Engineer: The target is the SunI-like PH domain of a Bacillus protein, named for the sublancin immunity protein, and the binder is a nanobody, numbered sequentially along its chain.

Target sequence: MKEIEIIKSIEKIAITWQSATINIPLEDIIEVNKNNTLKNTAKAVEIGNKFKHSETIFIRTKKLDYILFTTNKLTLLNKIKF

Starting nanobody: QVKLQESGGGLVQPGESLTLSCAVSVRRFRLASVGWYRQAPGKQREMVASIYYINLIEYLDSVKGRFTVSRDNTKNTVKLQMNSLKPEDTAIYYCNARRWEEGGPVDYWGQGTQVTVSS

Predicted starting complex, target first:
Amino acid sequence: MKEIEIIKSIEKIAITWQSATINIPLEDIIEVNKNNTLKNTAKAVEIGNKFKHSETIFIRTKKLDYILFTTNKLTLLNKIKF
Amino acid sequence: QVKLQESGGGLVQPGESLTLSCAVSVRRFRLASVGWYRQAPGKQREMVASIYYINLIEYLDSVKGRFTVSRDNTKNTVKLQMNSLKPEDTAIYYCNARRWEEGGPVDYWGQGTQVTVSS
Repeated sequence: MKEIEIIKSIEKIAITWQSATINIPLEDIIEVNKNNTLKNTAKAVEIGNKFKHSETIFIRTKKLDYILFTTNKLTLLNKIKF
Repeated sequence: QVKLQESGGGLVQPGESLTLSCAVSVRRFRLASVGWYRQAPGKQREMVASIYYINLIEYLDSVKGRFTVSRDNTKNTVKLQMNSLKPEDTAIYYCNARRWEEGGPVDYWGQGTQVTVSS
């Protein structure tokens, strides 16, 4: 089982899952919604495993939207926030 | 050089309101997470309200519904509207800005402003 990894730097966050890495410039991030619903996620790029107990992190950006499926929501959200 | 200047503290009676304001001098203010912490005598500093750079807002449970934090990215200011004040809200209130610097995240703090709610 692989977990989503997030590494933040001065200019970006790097989201890695399995062998893929997505780089999101901090300037492009519009909002991250912790009360995520599926209403606006129809076109989002999905990352992670959709387990019944998975929670979601929705990242809206100027270019693409992302939805992360994770059982470590607070840990990942903290890495994005801080 | 990063500077944070708070204003708006004072002495009020229970049920009254105050607005705290903070002028934040930091490059790339839009990418800073900002907010308010407070510290009462003999207690640890606690987060009261934060606006993260990702436009996520968090509140201390005991102030939800009474306090509202906001930011103005044009004026580089952070405000805390405090309504229905209670004696337990008495504390020094600190403006905070957190930004990712080379070497990791760094917190910047103001000098604090006293809020006293008489009993």

What is the site like?

Analyst: It spans helix, strand and loop, around target residues 8–13, 26–32 and 77–82, and mixes hydrophobic side chains with lysines and glutamates. Every structure and binding verdict here is computed, not measured.

Engineer: Is R98F with W100I predicted to outperform the start, our baseline?

Analyst: No, it falls far short. In CDR3, R98 touches target F82, and W100 lies against target K8, S9 and F82. The variant has no reliable pose, so the contacts can't explain the drop.

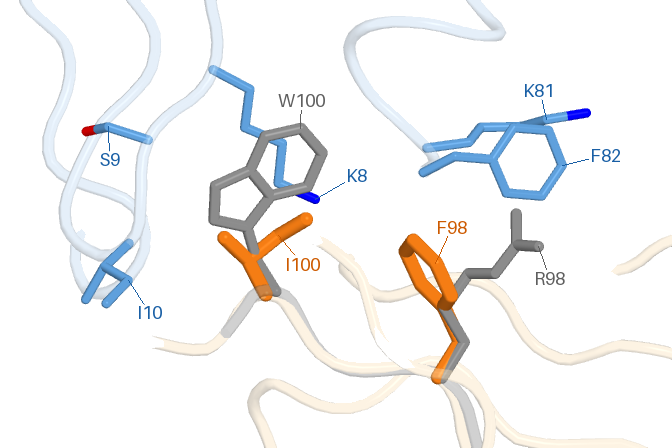
R98F and W100I overlaid on the baseline pose near target K8, S9 and F82, with old side chains gray, new ones orange and target residues blue. The close-ups each come from a single predicted structure, whose polar contacts are dashed; the discussion ignores those that don't recur across predictions.

Engineer: Would Y52Q with W100Y mature predicted affinity?

Analyst: No, it erodes it badly, leaving no convincing pose. Y52, in CDR2, rests on target K81 and F82. Glutamine removes that ring while tyrosine shrinks the one at 100, and either could matter.

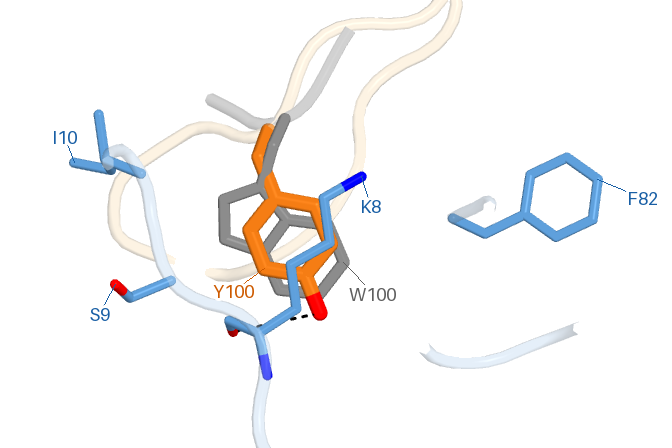
W100Y beside target K8, S9, I10 and F82.

Engineer: Do R28L, Y52R and L56S weaken or strengthen modelled binding?

Analyst: They weaken it greatly, and placement is uncertain. Leucine cannot form the salt bridges from R28, in CDR1, to target E11 and E27. The other changes replace side chains that lean on target K81.

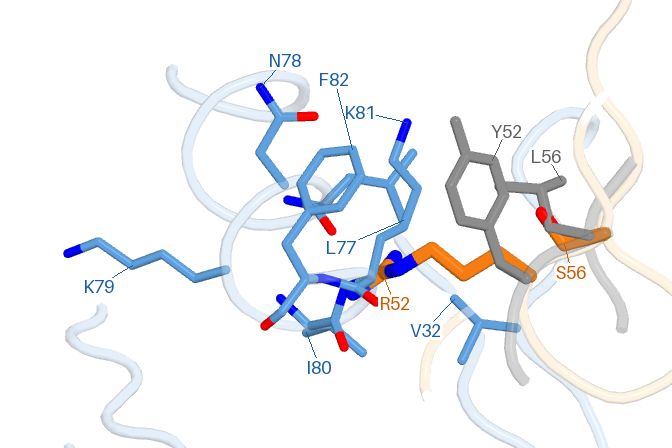
Y52R and L56S overlaid on the baseline pose near target V32, K81 and F82.

Engineer: Does W100R with E102T reduce predicted affinity?

Analyst: No, it seems steady. R100 keeps contact with target S9 and hydrogen-bonds to the target F82 backbone, but nearby target K8 shares its positive charge, perhaps offsetting that. Binder position 102 only grazes target I10 either way. The baseline stays.

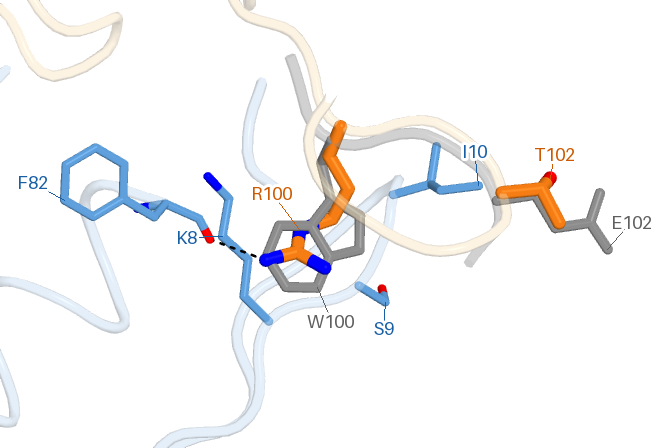
W100R and E102T near target K8, S9, I10 and F82.

Engineer: Is Y52F with I54K deleterious in the predictions?

Analyst: Yes, severely, with no dependable pose. I54 shares a backbone hydrogen bond with target V32 and nestles against target V32, I80 and K81. Lysine may suit those largely greasy surroundings poorly, whereas Y52F removes only a hydroxyl.

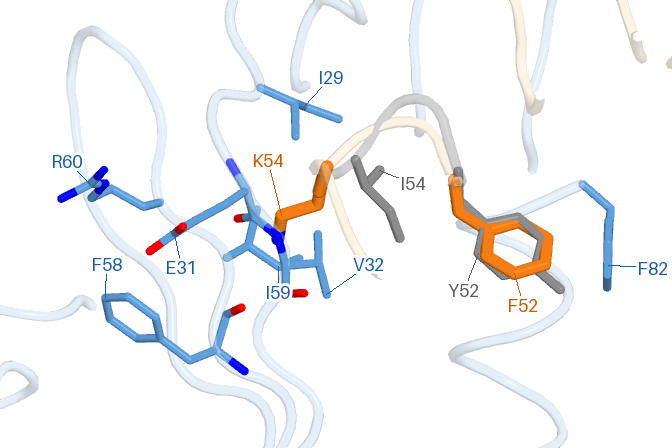
Y52F and I54K overlaid on the baseline pose near target I29, V32 and F82.

Engineer: Is the R28N, L31F variant expected to be the better binder?

Analyst: No, a far poorer one, with its placement unresolved. Asparagine lacks the charge for R28's salt bridges, and phenylalanine may crowd the spot where L31 meets target L26 and E27.

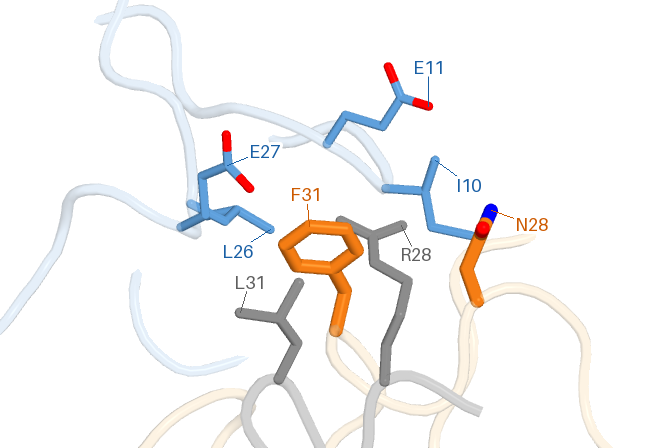
R28N and L31F near target I10, E11, L26 and E27.

Engineer: Is it correct that Y52F, R98K and W100R together are predicted to beat the baseline?

Analyst: Yes, and all three carry forward. F52 still covers target K81 and F82, and K98 still touches target F82. R100 hydrogen-bonds to the backbone of target K8 and F82, which the tryptophan did not. That may help, though W100R brought no gain alongside E102T, so the credit stays shared.

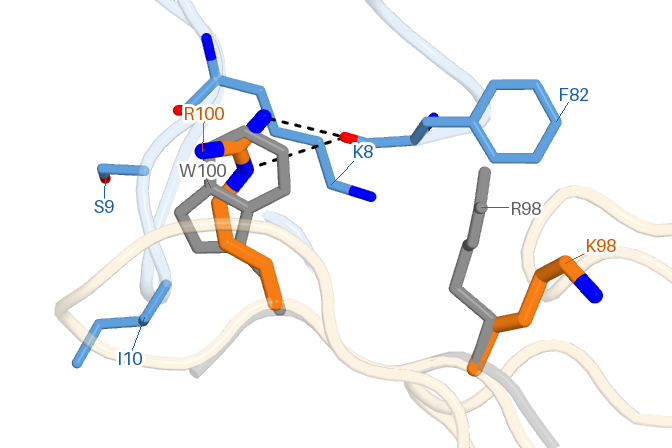
R98K and W100R near target K8, S9, I10 and F82.

Engineer: Would N55G with R100W count as affinity maturation in the predictions?

Analyst: No, affinity declines. Glycine loses N55's hydrogen bond to the target I30 backbone, and tryptophan exchanges R100's backbone bonds for packing on target K8, S9, I10 and F82. A new bond from binder Y53 to target K8 apparently fails to compensate.

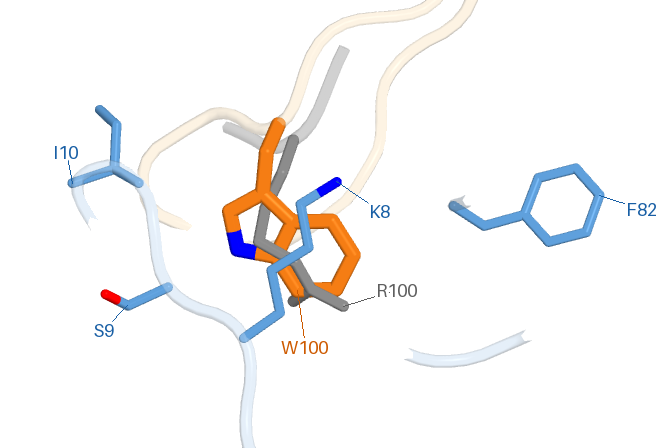
R100W beside target K8, S9, I10 and F82.

Engineer: Which way do Y53R and P105A move predicted binding?

Analyst: Sharply down, with no credible pose. Y53 sits among target K8, L26, I80 and K81 and hydrogen-bonds to the I80 backbone. Arginine there may be repelled by the lysines. P105 only brushes target F82, making it the less obvious suspect.

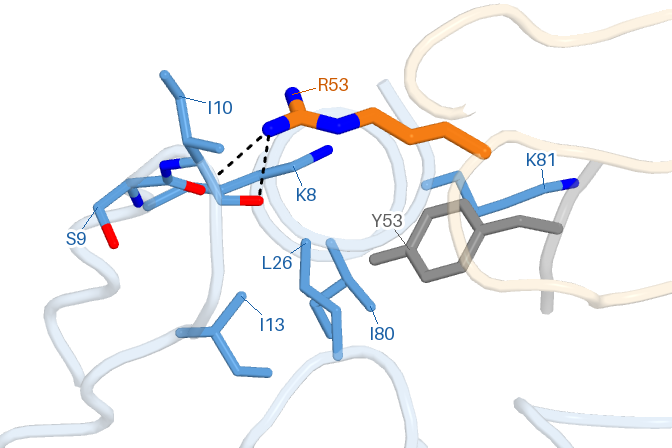
Y53R near target K8, L26, I80 and K81.

Engineer: Does Y53F with G103S lower computed affinity?

Analyst: No, it seems to rise, and this becomes the baseline. F53 gives up the hydrogen bond but adds target I13, I29 and V32 to its neighbours, suggesting a hydrophobic pocket that suits a bare ring. Binder I54 loses its hold on target V32 and I80, while N55 now meets target E31 and bonds to the V32 backbone. Binder R30 gains a salt bridge to target E27. Position 103 has no lasting contact before or after, though S103 could act indirectly.

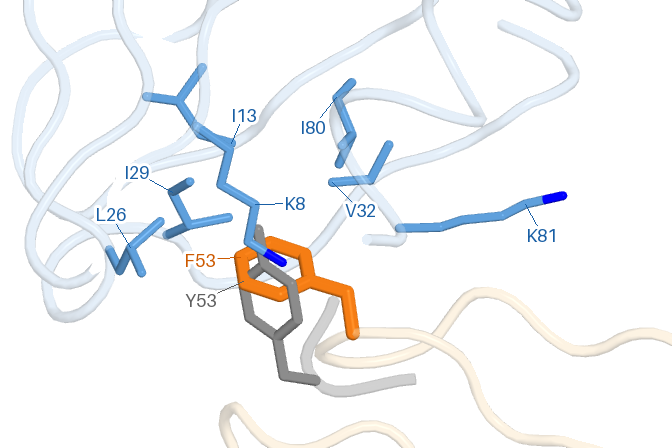
Y53F among target K8, I13, L26, I29, V32, I80 and K81.

Engineer: Are F52Y, F53H and E101P predicted to harm binding?

Analyst: Yes, heavily, and no clear pose emerges. Tyrosine at 52 served in the start, so suspicion falls more on polar histidine in the pocket, or on proline constraining CDR3 where E101 skims target I10.

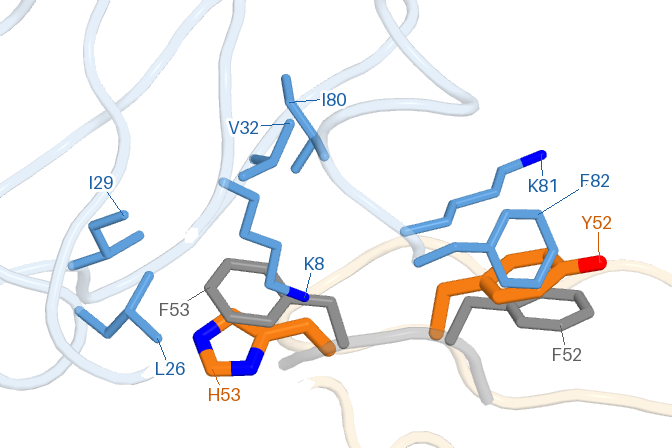
F52Y and F53H overlaid on the baseline pose near target L26, I80, K81 and F82.

Engineer: Do L56R, R100L and P105L make a better binder, as modelled?

Analyst: No, a much poorer one, without a trustworthy pose. Arginine puts positive charge where L56 lies against target V32 and K81, and leucine cannot replace R100's side-chain hydrogen bonding. P105L alters only a marginal contact.

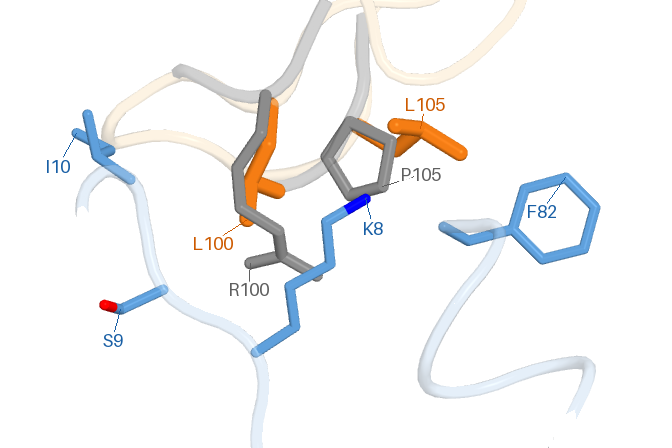
R100L and P105L overlaid on the baseline pose near target K8, S9, I10 and F82.

Engineer: Should F52I, F53Y and E102Y be expected to outperform the baseline?

Analyst: No, they underperform by a wide margin, and the pose is in doubt. Isoleucine removes the ring on target K81 and F82, while tyrosine returns a hydroxyl to the pocket, something earlier baselines tolerated. E102 is peripheral, so the lost ring is a plausible cause.

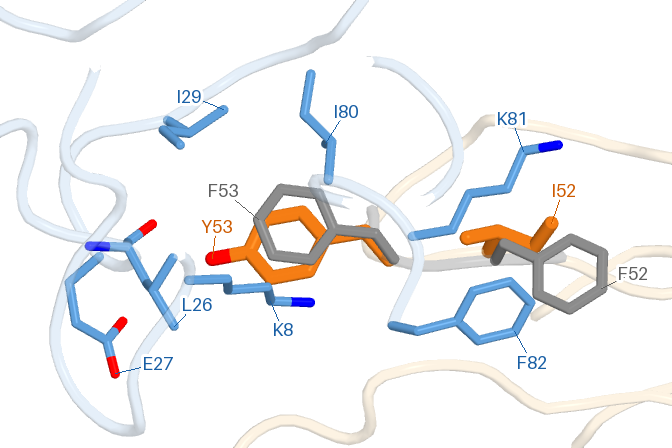
F52I and F53Y overlaid on the baseline pose near target L26, I29, K81 and F82.

Engineer: Is R28N with F52V affinity-maturing in the predictions?

Analyst: No, affinity erodes. N28 loses arginine's salt bridge to target E27 and its bond to the target I10 backbone. V52 reaches target K81 but no longer F82, and binder F53 slips away from target K8 and I13. Both replacements may simply be too short.

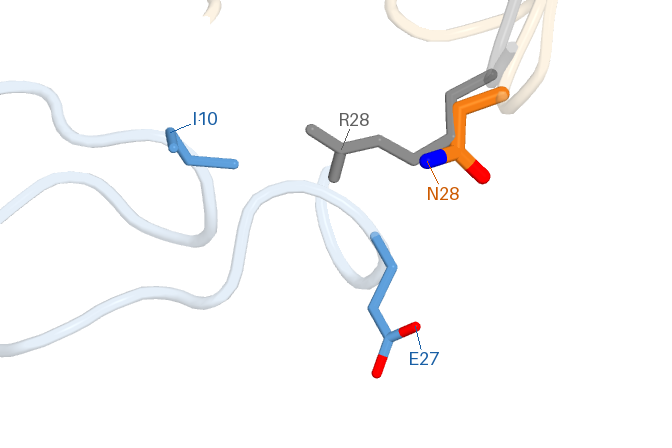
R28N near target I10 and E27.

Engineer: Do L31R and I54L strengthen or weaken computed binding?

Analyst: They weaken it considerably. R31 leaves leucine's place on target L26 and E27 to bond with the target I10 backbone and pair with target E11. Meanwhile binder R28 loses its I10 bond, and both R28 and R30 lose their bridges to target E27, so the new arginine may disrupt its neighbours. L54 keeps target I29 and adds I30.

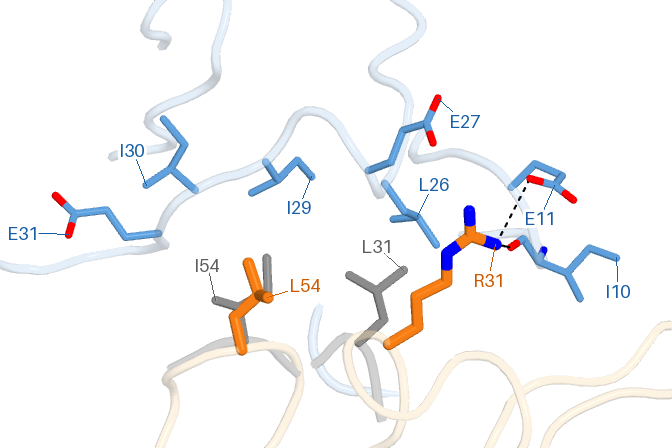
L31R and I54L near target I10, E11, E27, I29 and I30.

Engineer: Do R30K, I54N and R100S cost predicted affinity?

Analyst: Yes, a great deal, and no firm pose remains. R30 bonds to the backbone of target E27 and I29 besides its salt bridge, a network lysine may not reproduce. Asparagine makes the contact with target I29 polar, and serine lacks R100's reach.

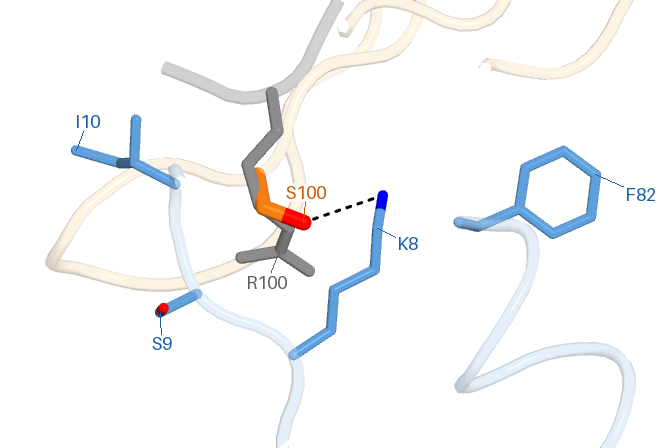
R100S beside target K8, S9, I10 and F82.

Engineer: Is the F53L, I54M, E101M variant deleterious, as modelled?

Analyst: Yes, strongly. L53 leaves the pocket and rests on target E31, M54 loses target I29, and binder N55 loses its bond to target V32. Position 101 still just skims target I10. Hydrophobicity alone seems insufficient at 53.

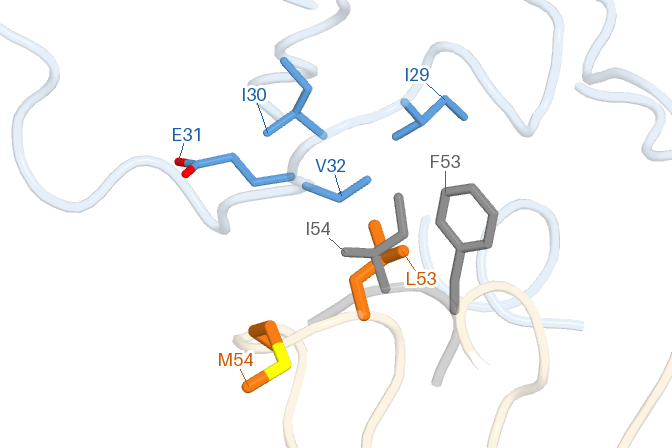
F53L and I54M near target I29, I30, E31 and V32, with the baseline binder overlaid on the variant's pose.

Engineer: Is F52I with L56N the better binder by prediction?

Analyst: No, it is far poorer and cannot be placed reliably. Position 52 again loses its ring, and asparagine replaces L56's nonpolar contact with target V32 and K81. Both changes may loosen the packing around that lysine.

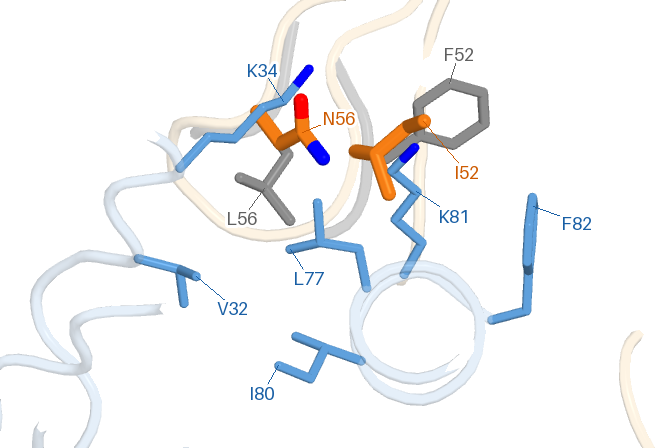
F52I and L56N overlaid on the baseline pose near target V32, K81 and F82.

Engineer: Is F53M with E58D predicted to surpass the baseline?

Analyst: No, it trails far behind, with no settled pose. Flexible methionine may fill the pocket less well than a flat ring, and aspartate may be too short for binder E58's salt bridge to target K81.

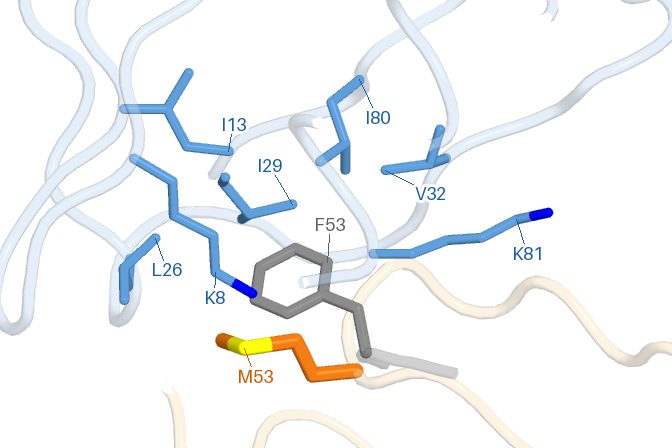
F53M overlaid on the baseline pose near target I13, L26, I29, V32 and I80.

Engineer: Which design comes out best overall?

Analyst: The one carrying Y52F, Y53F, R98K, W100R and G103S. It is predicted to bind far better than the start, with moderate confidence in its interface.

Final sequence: QVKLQESGGGLVQPGESLTLSCAVSVRRFRLASVGWYRQAPGKQREMVASIFFINLIEYLDSVKGRFTVSRDNTKNTVKLQMNSLKPEDTAIYYCNAKRREESGPVDYWGQGTQVTVSS

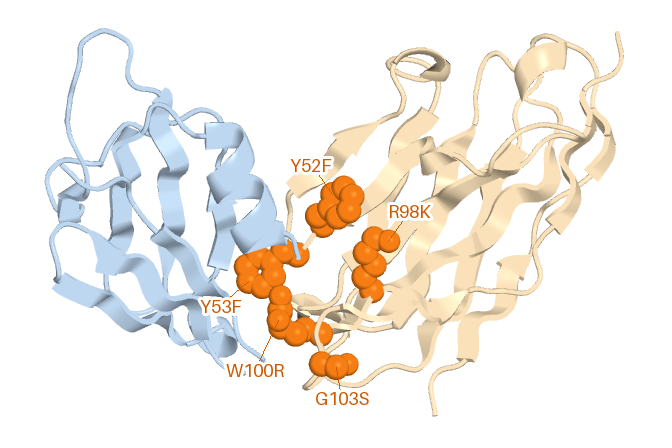
The final complex, target pale blue and binder pale orange, with side chains that differ from the start as orange spheres.

Engineer: So what does this target want from a binder?

Analyst: The predictions favor phenylalanine at binder 53, in the pocket lined by target I13, L26, I29, V32 and I80, and an aromatic ring at 52 against target K81 and F82. Around that core they favor R28 and R30 pairing with target E27, E58 pairing with target K81, and N55 and R100 bonding to target backbone. L31, I54 and L56 supply nonpolar packing, and K98 rests on target F82.

They disfavor losing either ring, shortening the charged side chains, or putting polar or positive residues at 31, 53, 54 or 56. Every variant combines changes, so these single-position preferences remain inferences.